The target is an excisionase family DNA binding protein from Salinibacter ruber.

Target sequence: MQVEDLISYSNAAQEIGCSRATLYRAVDDGRLRDMEVGGRRMLVKDEDWESFEPNSVGRRAQRSEQNEDTSSSSQ

Starting minibinder: SMDDLIDSILDGIAEPAYSIVDSGNDAVDAAAPVLSAAQRARLYRPINRLRRRIMRTMRRLRRLLRRFFRRNPRIARALQ

Predicted structure:
């Protein structure tokens, strides 16, 4: 299979039940990945997506992931 | 924790800005059937530039808030 399984930020926020800001931060932190499709950025439904847990109030979910290095995010 | 407080503040500030990015993308997608590839690229480019600006601004604000709350721990505790 050569086509990535993809979802928009808006649809992902609705499916997971978190804010768009949480998803953009997760990509910036390297916890999720996105890619450009036709000029638009789409989230990739890969292994990182399957294991992704958005932050709960009061949790330190990103303790083991870095806030500022990483890969990431925009082009 | 302080990082959770900061993330909450940043998400509140960033959410309306990212909503604009997504609305722009949706508008270009709705027009895409009557646009050439070059026309789509020209329309997505400023939207992608805005997205990158928002992300960079949030990184800068995160550093500022971390410094502020480290220097003012009573304020950080009061807001948690």
């Amino acid at each position: 299979m050569q086509v990535e399984d993809l979802i928009s930020y808006s649809n992902a926020a609705q499916e997971i039940g978190c804010s768009r800001a949480t998803l953009y931060r997760a990509v910036d932190d390297g916890r999720l990945r996105d890619m450009e499709v036709g000029g638009r950025r789409m989230l990739v439904k890969d292994e990182d997506w399957e294991s992704f847990e958005p932050n709960s109030v009061g949790r330190r979910a990103q303790r083991s992931e870095q806030n500022e290095d990483t890969s990431s995010s925009s082009q | 924790s302080m990082d959770d407080l900061i993330d909450s503040i940043l998400d509140g500030i960033a959410e309306p800005a990212y909503s604009i990015v997504d609305s722009g993308n949706d508008a270009v997608d709705a027009a895409a059937p009557v646009l050439s590839a070059a026309q789509r690229a020209r329309l997505y480019r400023p939207i992608n530039r805005l997205r990158r600006r928002i992300m960079r601004t949030m990184r800068r604000l995160r550093r500022l808030l971390r410094r502020f709350f480290r220097r003012n721990p009573r304020i950080a505790r009061a807001l948690q």

All structures and binding outcomes here are computed predictions, not measurements.

The first candidate carries Asp11→Tyr. In the binder's first helix, Asp11 touches target Ala21, hydrogen-bonds to Thr22 and forms a salt bridge with Arg25. Relative to the starting design, the substitution makes the predicted interaction weaker. Tyrosine rests against target Ser19 instead, and binder Asp7 loses contact with target Arg25. Giving up the charge pairing probably costs more than the ring returns.

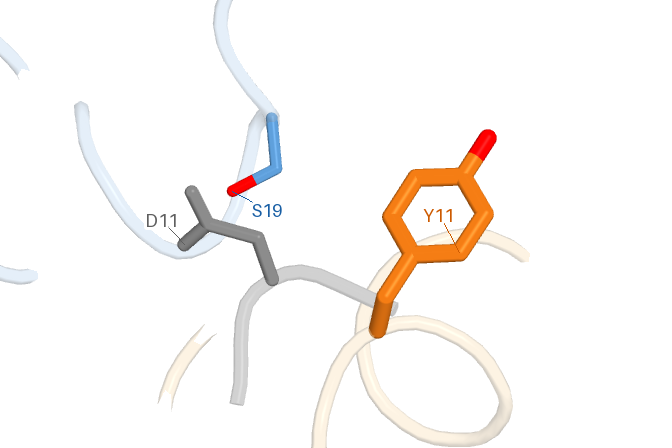
Asp11→Tyr near target Ser19, with the old side chain in gray, the new one in orange and target residues in blue. In every panel, a dashed line is a polar contact in that particular model; the text goes by what most predictions agree on, which may be fewer bonds.

Tyr18→Asp and Tyr44→Gln replace a first-helix ring lying against target Ala21 and Tyr24 and a second-helix ring covering target Gly38, Gly39 and Arg40. Together they render the binder far less potent at binding in the prediction. No reliable complex emerges, perhaps because small polar groups cannot cover these surfaces.

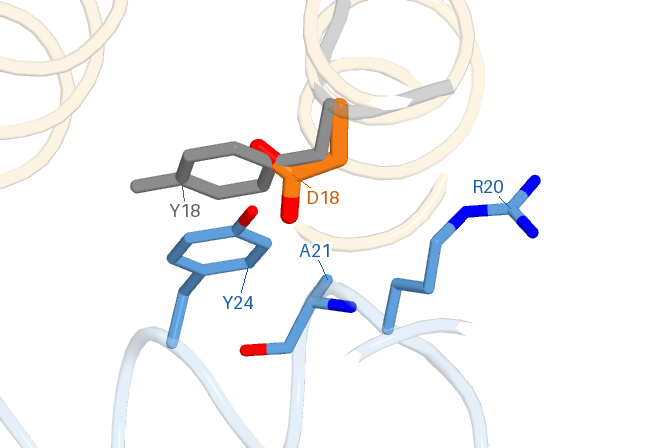
Tyr18→Asp overlaid on the parent's pose, with target Arg20, Ala21 and Tyr24.

Asp11→Leu and Glu15→Lys remove the acid facing target Arg25 and a glutamate that pairs with target Arg20 while hydrogen-bonding to the backbone of Arg20 and Ala21. Predicted binding deteriorates sharply versus the parent. The binder finds no dependable placement, plausibly because this basic patch loses its negative partners.

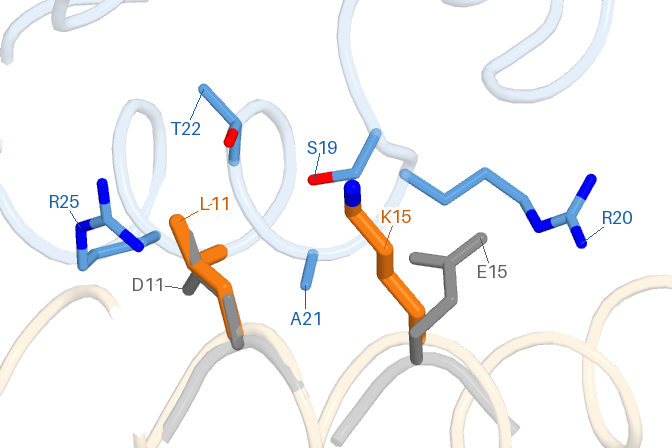
Asp11→Leu and Glu15→Lys overlaid on the parent's pose, near target Arg20, Ala21 and Arg25.

The next candidate combines Asp3→Tyr, Asp11→Asn, Glu15→Asp and Asn48→Ile. Asp3 has no steady contact, Asp11 and Glu15 engage target Arg25 and Arg20, and Asn48 hydrogen-bonds to the backbone of target Gly39. Scoring suggests much poorer binding. The pose is uncertain; lost charge, shorter reach or the missing hydrogen bond could each contribute.

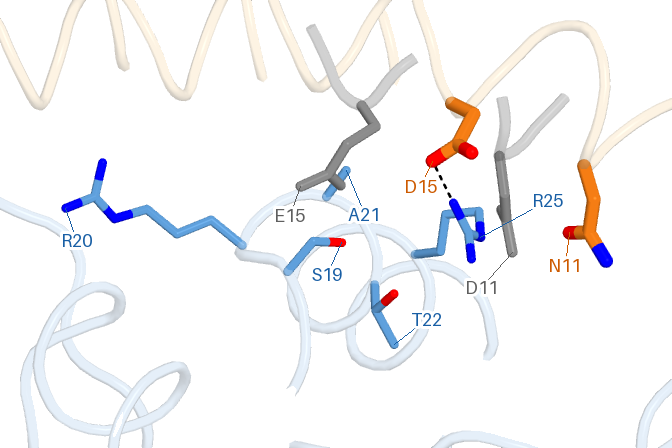
Asp11→Asn and Glu15→Asp with target residues Ser19 to Thr22 and Arg25.

Asp11→Glu lengthens the acid facing target Arg25, while Glu15→Lys reverses the charge facing target Arg20. The pair makes the modelled interaction far weaker than the parent's. No trustworthy pose results, so keeping an acid at position 11 is apparently insufficient alongside Lys15.

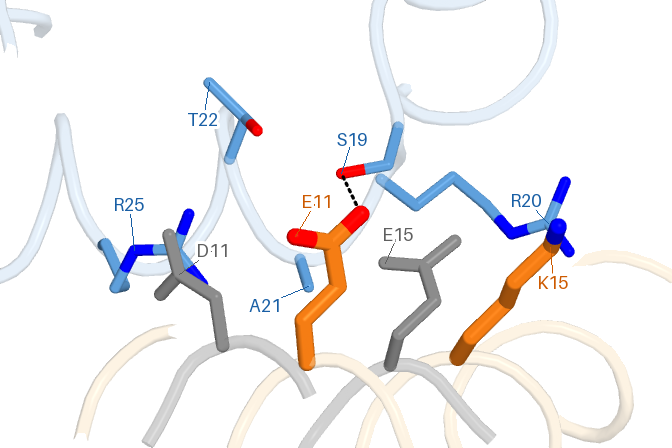
Asp11→Glu and Glu15→Lys near target Arg20, Ala21 and Arg25.

Asp3→Glu, Asp4→Phe, Asp7→Leu and Arg51→Asn come together. Asp3 is free of steady contacts, Asp4 meets target Gly58 and the Arg59 backbone, Asp7 touches target Arg25, and Arg51 lies against target Tyr24 and Arg41. The set renders the binder less potent in the model. The pose shifts: Leu7 meets target Val57, which Phe4 only grazes, and Asn51 keeps just Tyr24. These greasy contacts seem not to compensate for those lost.

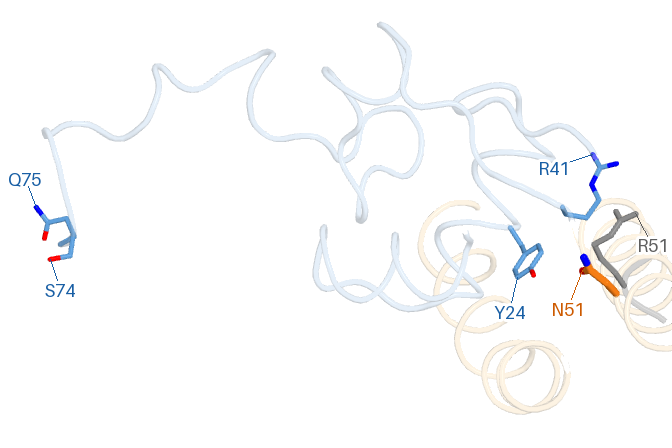
Arg51→Asn with target Tyr24 and Arg41.

Another candidate carries Ser1→Pro, Glu15→Arg, Asp22→Glu and Asn25→Lys. Ser1 has no steady partner, Glu15 and Asp22 pair with target Arg20, Asp22 also hydrogen-bonds to target Ser10 and Tyr24, and Asn25 touches target Arg40. Computed binding falls steeply. No convincing complex forms, consistent with repulsion between the new positive charges and the target's arginines.

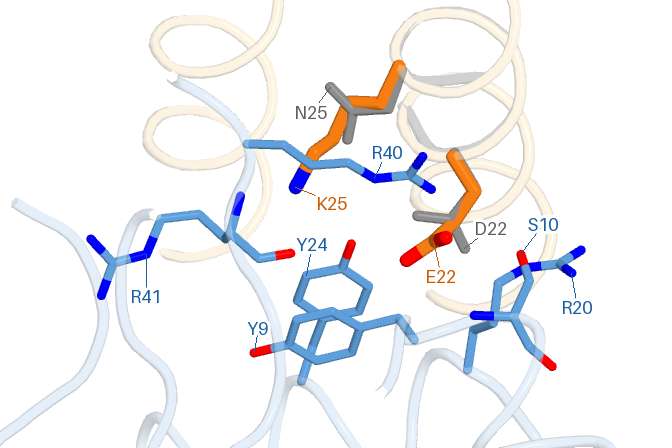
Asp22→Glu and Asn25→Lys overlaid on the parent's pose, near target Ser10, Arg20, Tyr24 and Arg40.

Tyr44→Phe removes the hydroxyl from the ring over target Gly38, Gly39 and Arg40. Scoring suggests better binding, and this candidate becomes the parent. Phenylalanine keeps the same partners, although binder Asp29 no longer nestles against target Arg40. Glycines leave backbone exposed for a flat ring to cover, and the hydroxyl may be costly to bury there.

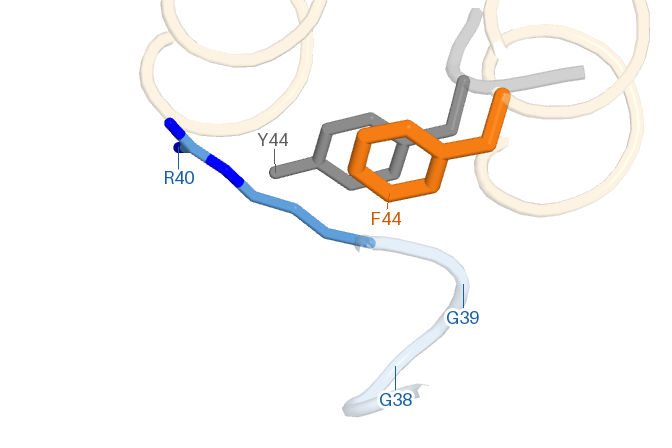
Tyr44→Phe with target Gly38, Gly39 and Arg40.

Glu15→Lys, Phe44→His, Arg51→Ile and Arg66→Trp alter the acid at target Arg20, the ring over the target's glycines, the arginine against target Tyr24 and Arg41, and a position without steady contacts. They make the predicted interaction far weaker than the parent's. Lys15 and Trp66 hold nothing steadily, His44 loses target Gly38, and Ile51 retains only target Tyr24. Hydrogen bonds to target Thr22 and Ser10 also disappear, suggesting a broadly loosened first helix.

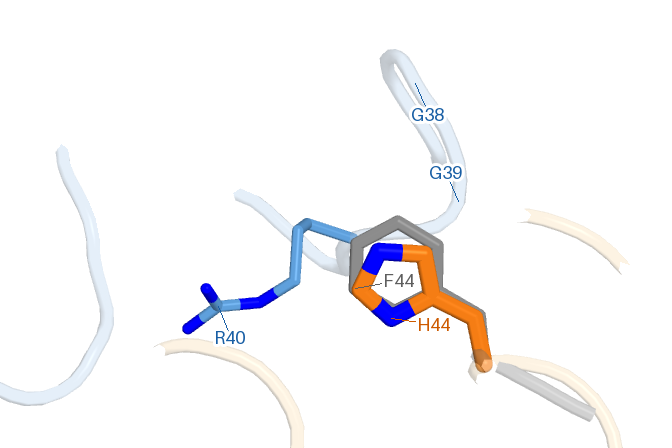
Phe44→His with target Gly38, Gly39 and Arg40.

Ala41→Arg and Leu64→Arg change second-helix residues that have no steady target contact. They render the binder more potent in the prediction, and both carry forward. Binder Arg41 brushes target Gly38 and Gly39, Arg64 stays off the interface, and binder Arg62 gains a salt bridge with target Asp29. That bridge may help, but neither substitution can be credited alone.

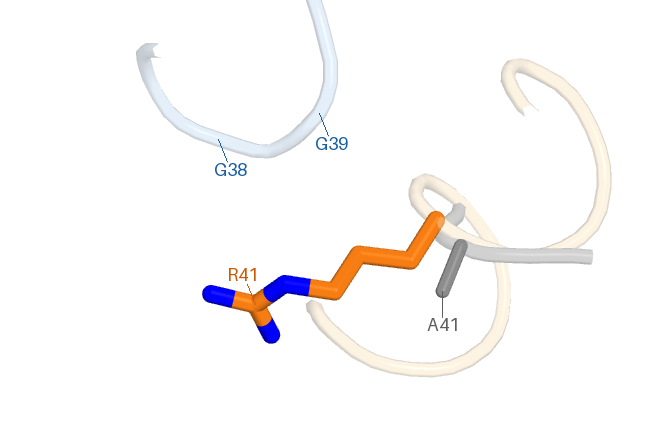
Ala41→Arg with target Gly38 and Gly39.

Next come Asp7→Trp, Glu15→Arg, Arg40→Glu and Arg62→Leu. In the parent, Asp7, Glu15 and Arg62 form salt bridges with target Arg25, Arg20 and Asp29 respectively, while binder Arg40 skims target Gly38. Modelled binding deteriorates greatly. The binder has no reliable placement, plausibly because so much charge pairing is removed at once.

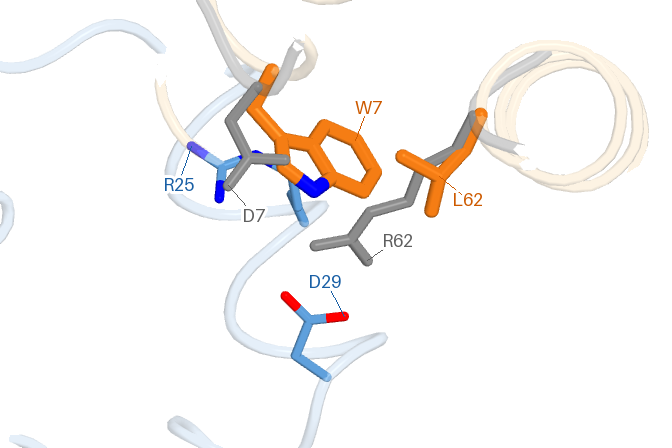
Asp7→Trp and Arg62→Leu overlaid on the parent's pose, with target Arg25 and Asp29.

Pro33→Gly and Ala38→Glu affect the binder's connecting loop and second helix, where neither residue steadily touches the target. Scoring suggests poorer binding. The replacements also stay clear, but binder Ser19 loses its hydrogen bond to target Arg20. The contacts explain little here, though glycine might loosen the loop.

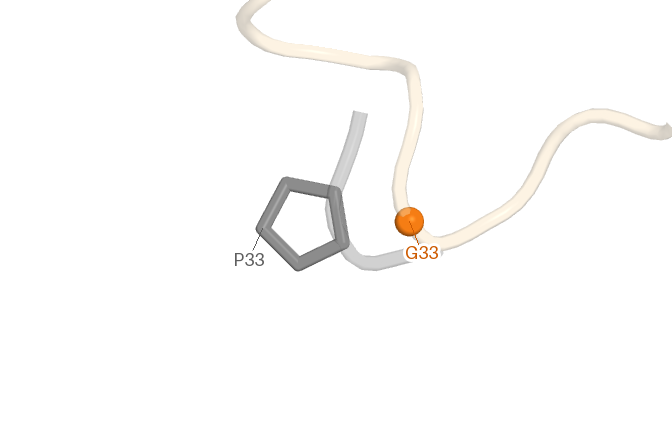
Pro33→Gly, with no target residue close enough to draw.

Asp7→Tyr replaces an acid salt-bridged to target Arg25. Relative to the parent, it makes the computed interaction weaker. The ring still lies against that arginine and binder Asp29 regains contact with target Arg40, but the Arg25 bridge and binder Ser19's hydrogen bond are gone. In this background, the ring apparently does not make up for the charge.

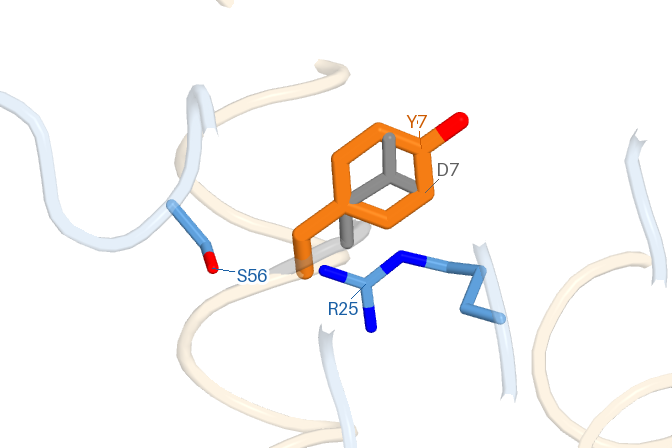
Asp7→Tyr with target Arg25 and Ser56.

Asp7→Gln, Val21→Thr, Arg51→Glu and Arg59→Glu follow. Asp7 pairs with target Arg25, Val21 grazes target Tyr24, Arg51 contacts target Tyr24 and Arg41, and Arg59 pairs with target Asp28. The combination is predicted to render the binder much less potent. Gln7 and Thr21 only skim the target, and binder Asp11 and Glu15 lose contacts. Although Glu51 hydrogen-bonds to target Tyr24, Glu59 now sits near target Asp28, probably turning attraction into repulsion.

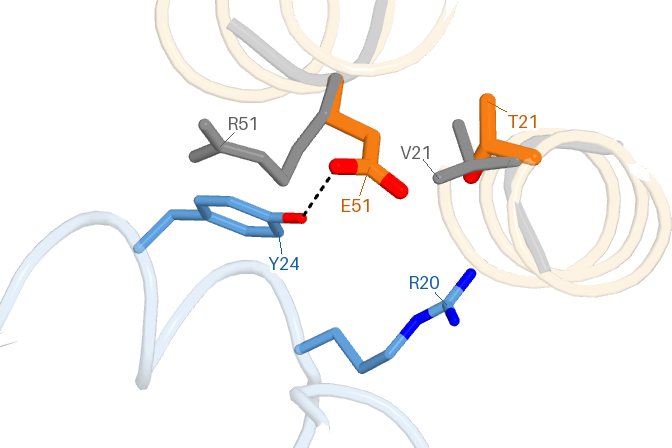
Arg51→Glu and Val21→Thr with target Arg20 and Tyr24.

Met55→Phe changes a second-helix residue resting against target Asp28. Predicted binding drops sharply versus the parent. Phenylalanine still reaches that aspartate, but binder Arg51 and Arg59 lose close contact with target Arg41 and Asp28, and binder Ser19 loses its hydrogen bond. The rigid ring may crowd a space that flexible methionine fits.

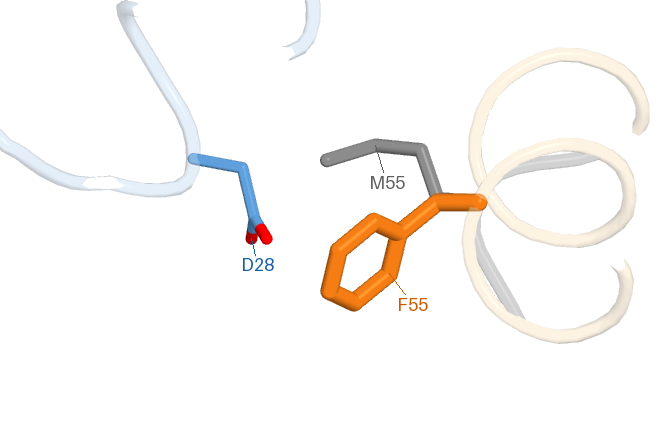
Met55→Phe with target Asp28.

Glu15→Arg, by itself, replaces the glutamate that touches target Ser19, pairs with Arg20 and accepts backbone hydrogen bonds from Arg20 and Ala21. Scoring suggests far poorer binding. This single substitution leaves no credible pose. Glutamate likely caps the exposed backbone amides at the start of a target helix, which arginine cannot do, and the positive charge may also repel target Arg20.

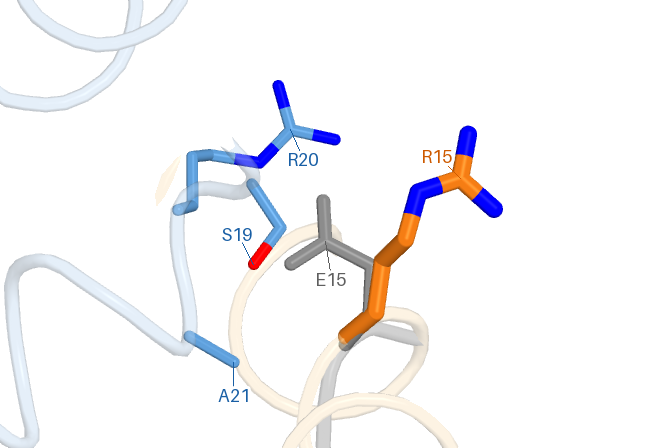
Glu15→Arg overlaid on the parent's pose, with target Ser19, Arg20 and Ala21.

Asp7→Tyr and Gln80→Leu change the acid paired with target Arg25 and the binder's terminal residue, which has no steady contact. They make the predicted interaction weaker than the parent's. Tyr7 lies against target Arg25, and binder Tyr18 gains contact with target Arg20 while binder Ser19 loses its hydrogen bond there. Leu80 stays away and seems not to offset the lost salt bridge.

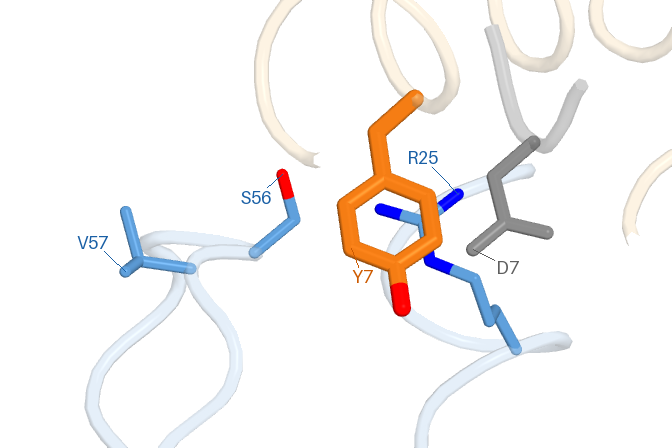
Asp7→Tyr with target Arg25, Ser56 and Val57.

Asp7→Tyr also appears with Gly12→Pro, Asn25→Asp and Phe44→Trp. Asp7 pairs with target Arg25, Gly12 has no steady contact, Asn25 touches target Arg40, and Phe44 covers target Gly38 through Arg40. The set renders the binder more potent in the model and is kept. Asp25 adds a salt bridge to target Arg40, Trp44 covers target Gly39 and Arg40, Tyr7 rests against target Arg25, and Pro12 makes no steady contact. Binder Asp26 gains a hydrogen bond to target Ser10, while Glu15 loses its salt bridge and Asp11 and Ser19 lose hydrogen bonds. Since Tyr7 alone is unfavorable, the gain probably comes from its companions, though none is isolated.

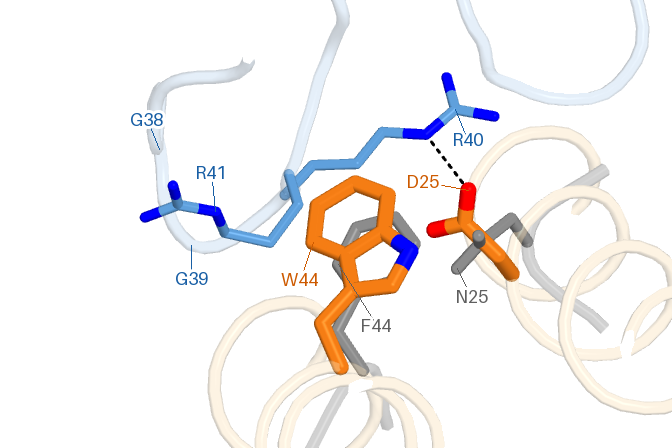
Phe44→Trp and Asn25→Asp with target Gly38, Gly39, Arg40 and Arg41.

This candidate is the best overall, with a confidently modelled interface and far better predicted binding than the start. It carries Tyr7, Pro12, Asp25, Arg41, Trp44 and Arg64.

Final sequence: SMDDLIYSILDPIAEPAYSIVDSGDDAVDAAAPVLSAAQRRRLWRPINRLRRRIMRTMRRLRRRLRRFFRRNPRIARALQ

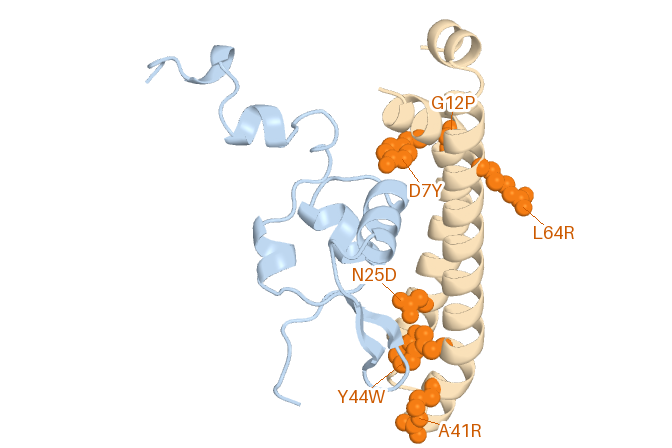
The final complex, with the target in pale blue, the binder in pale orange and side chains that differ from the start as orange spheres.

For this target, the predictions favor an acidic first helix facing its arginines: binder Asp11 at Arg25, Asp22 at Arg20, and Asp25, Asp26 and Asp29 around Arg40. Binder Glu15 appears especially important, holding the target backbone at Arg20 and Ala21; every candidate that changes it fares far worse. Binder Tyr18 supplies a ring against target Ala21 and Tyr24.

On the second helix, they favor a largely nonpolar aromatic at position 44 over target Gly39 and Arg40, with Asn48 bonding to the neighboring target backbone. Binder Arg51 and flexible Met55 lie against target Tyr24, while binder Arg59 and Arg62 pair with target Asp28. The predictions argue against a positive charge at binder position 15, phenylalanine at 55, and trading the acid at 7 or 11 for tyrosine on its own. Less certainly, since the evidence comes from combined substitutions, they discourage an acid at 59 and small polar replacements for the rings at 18 and 44.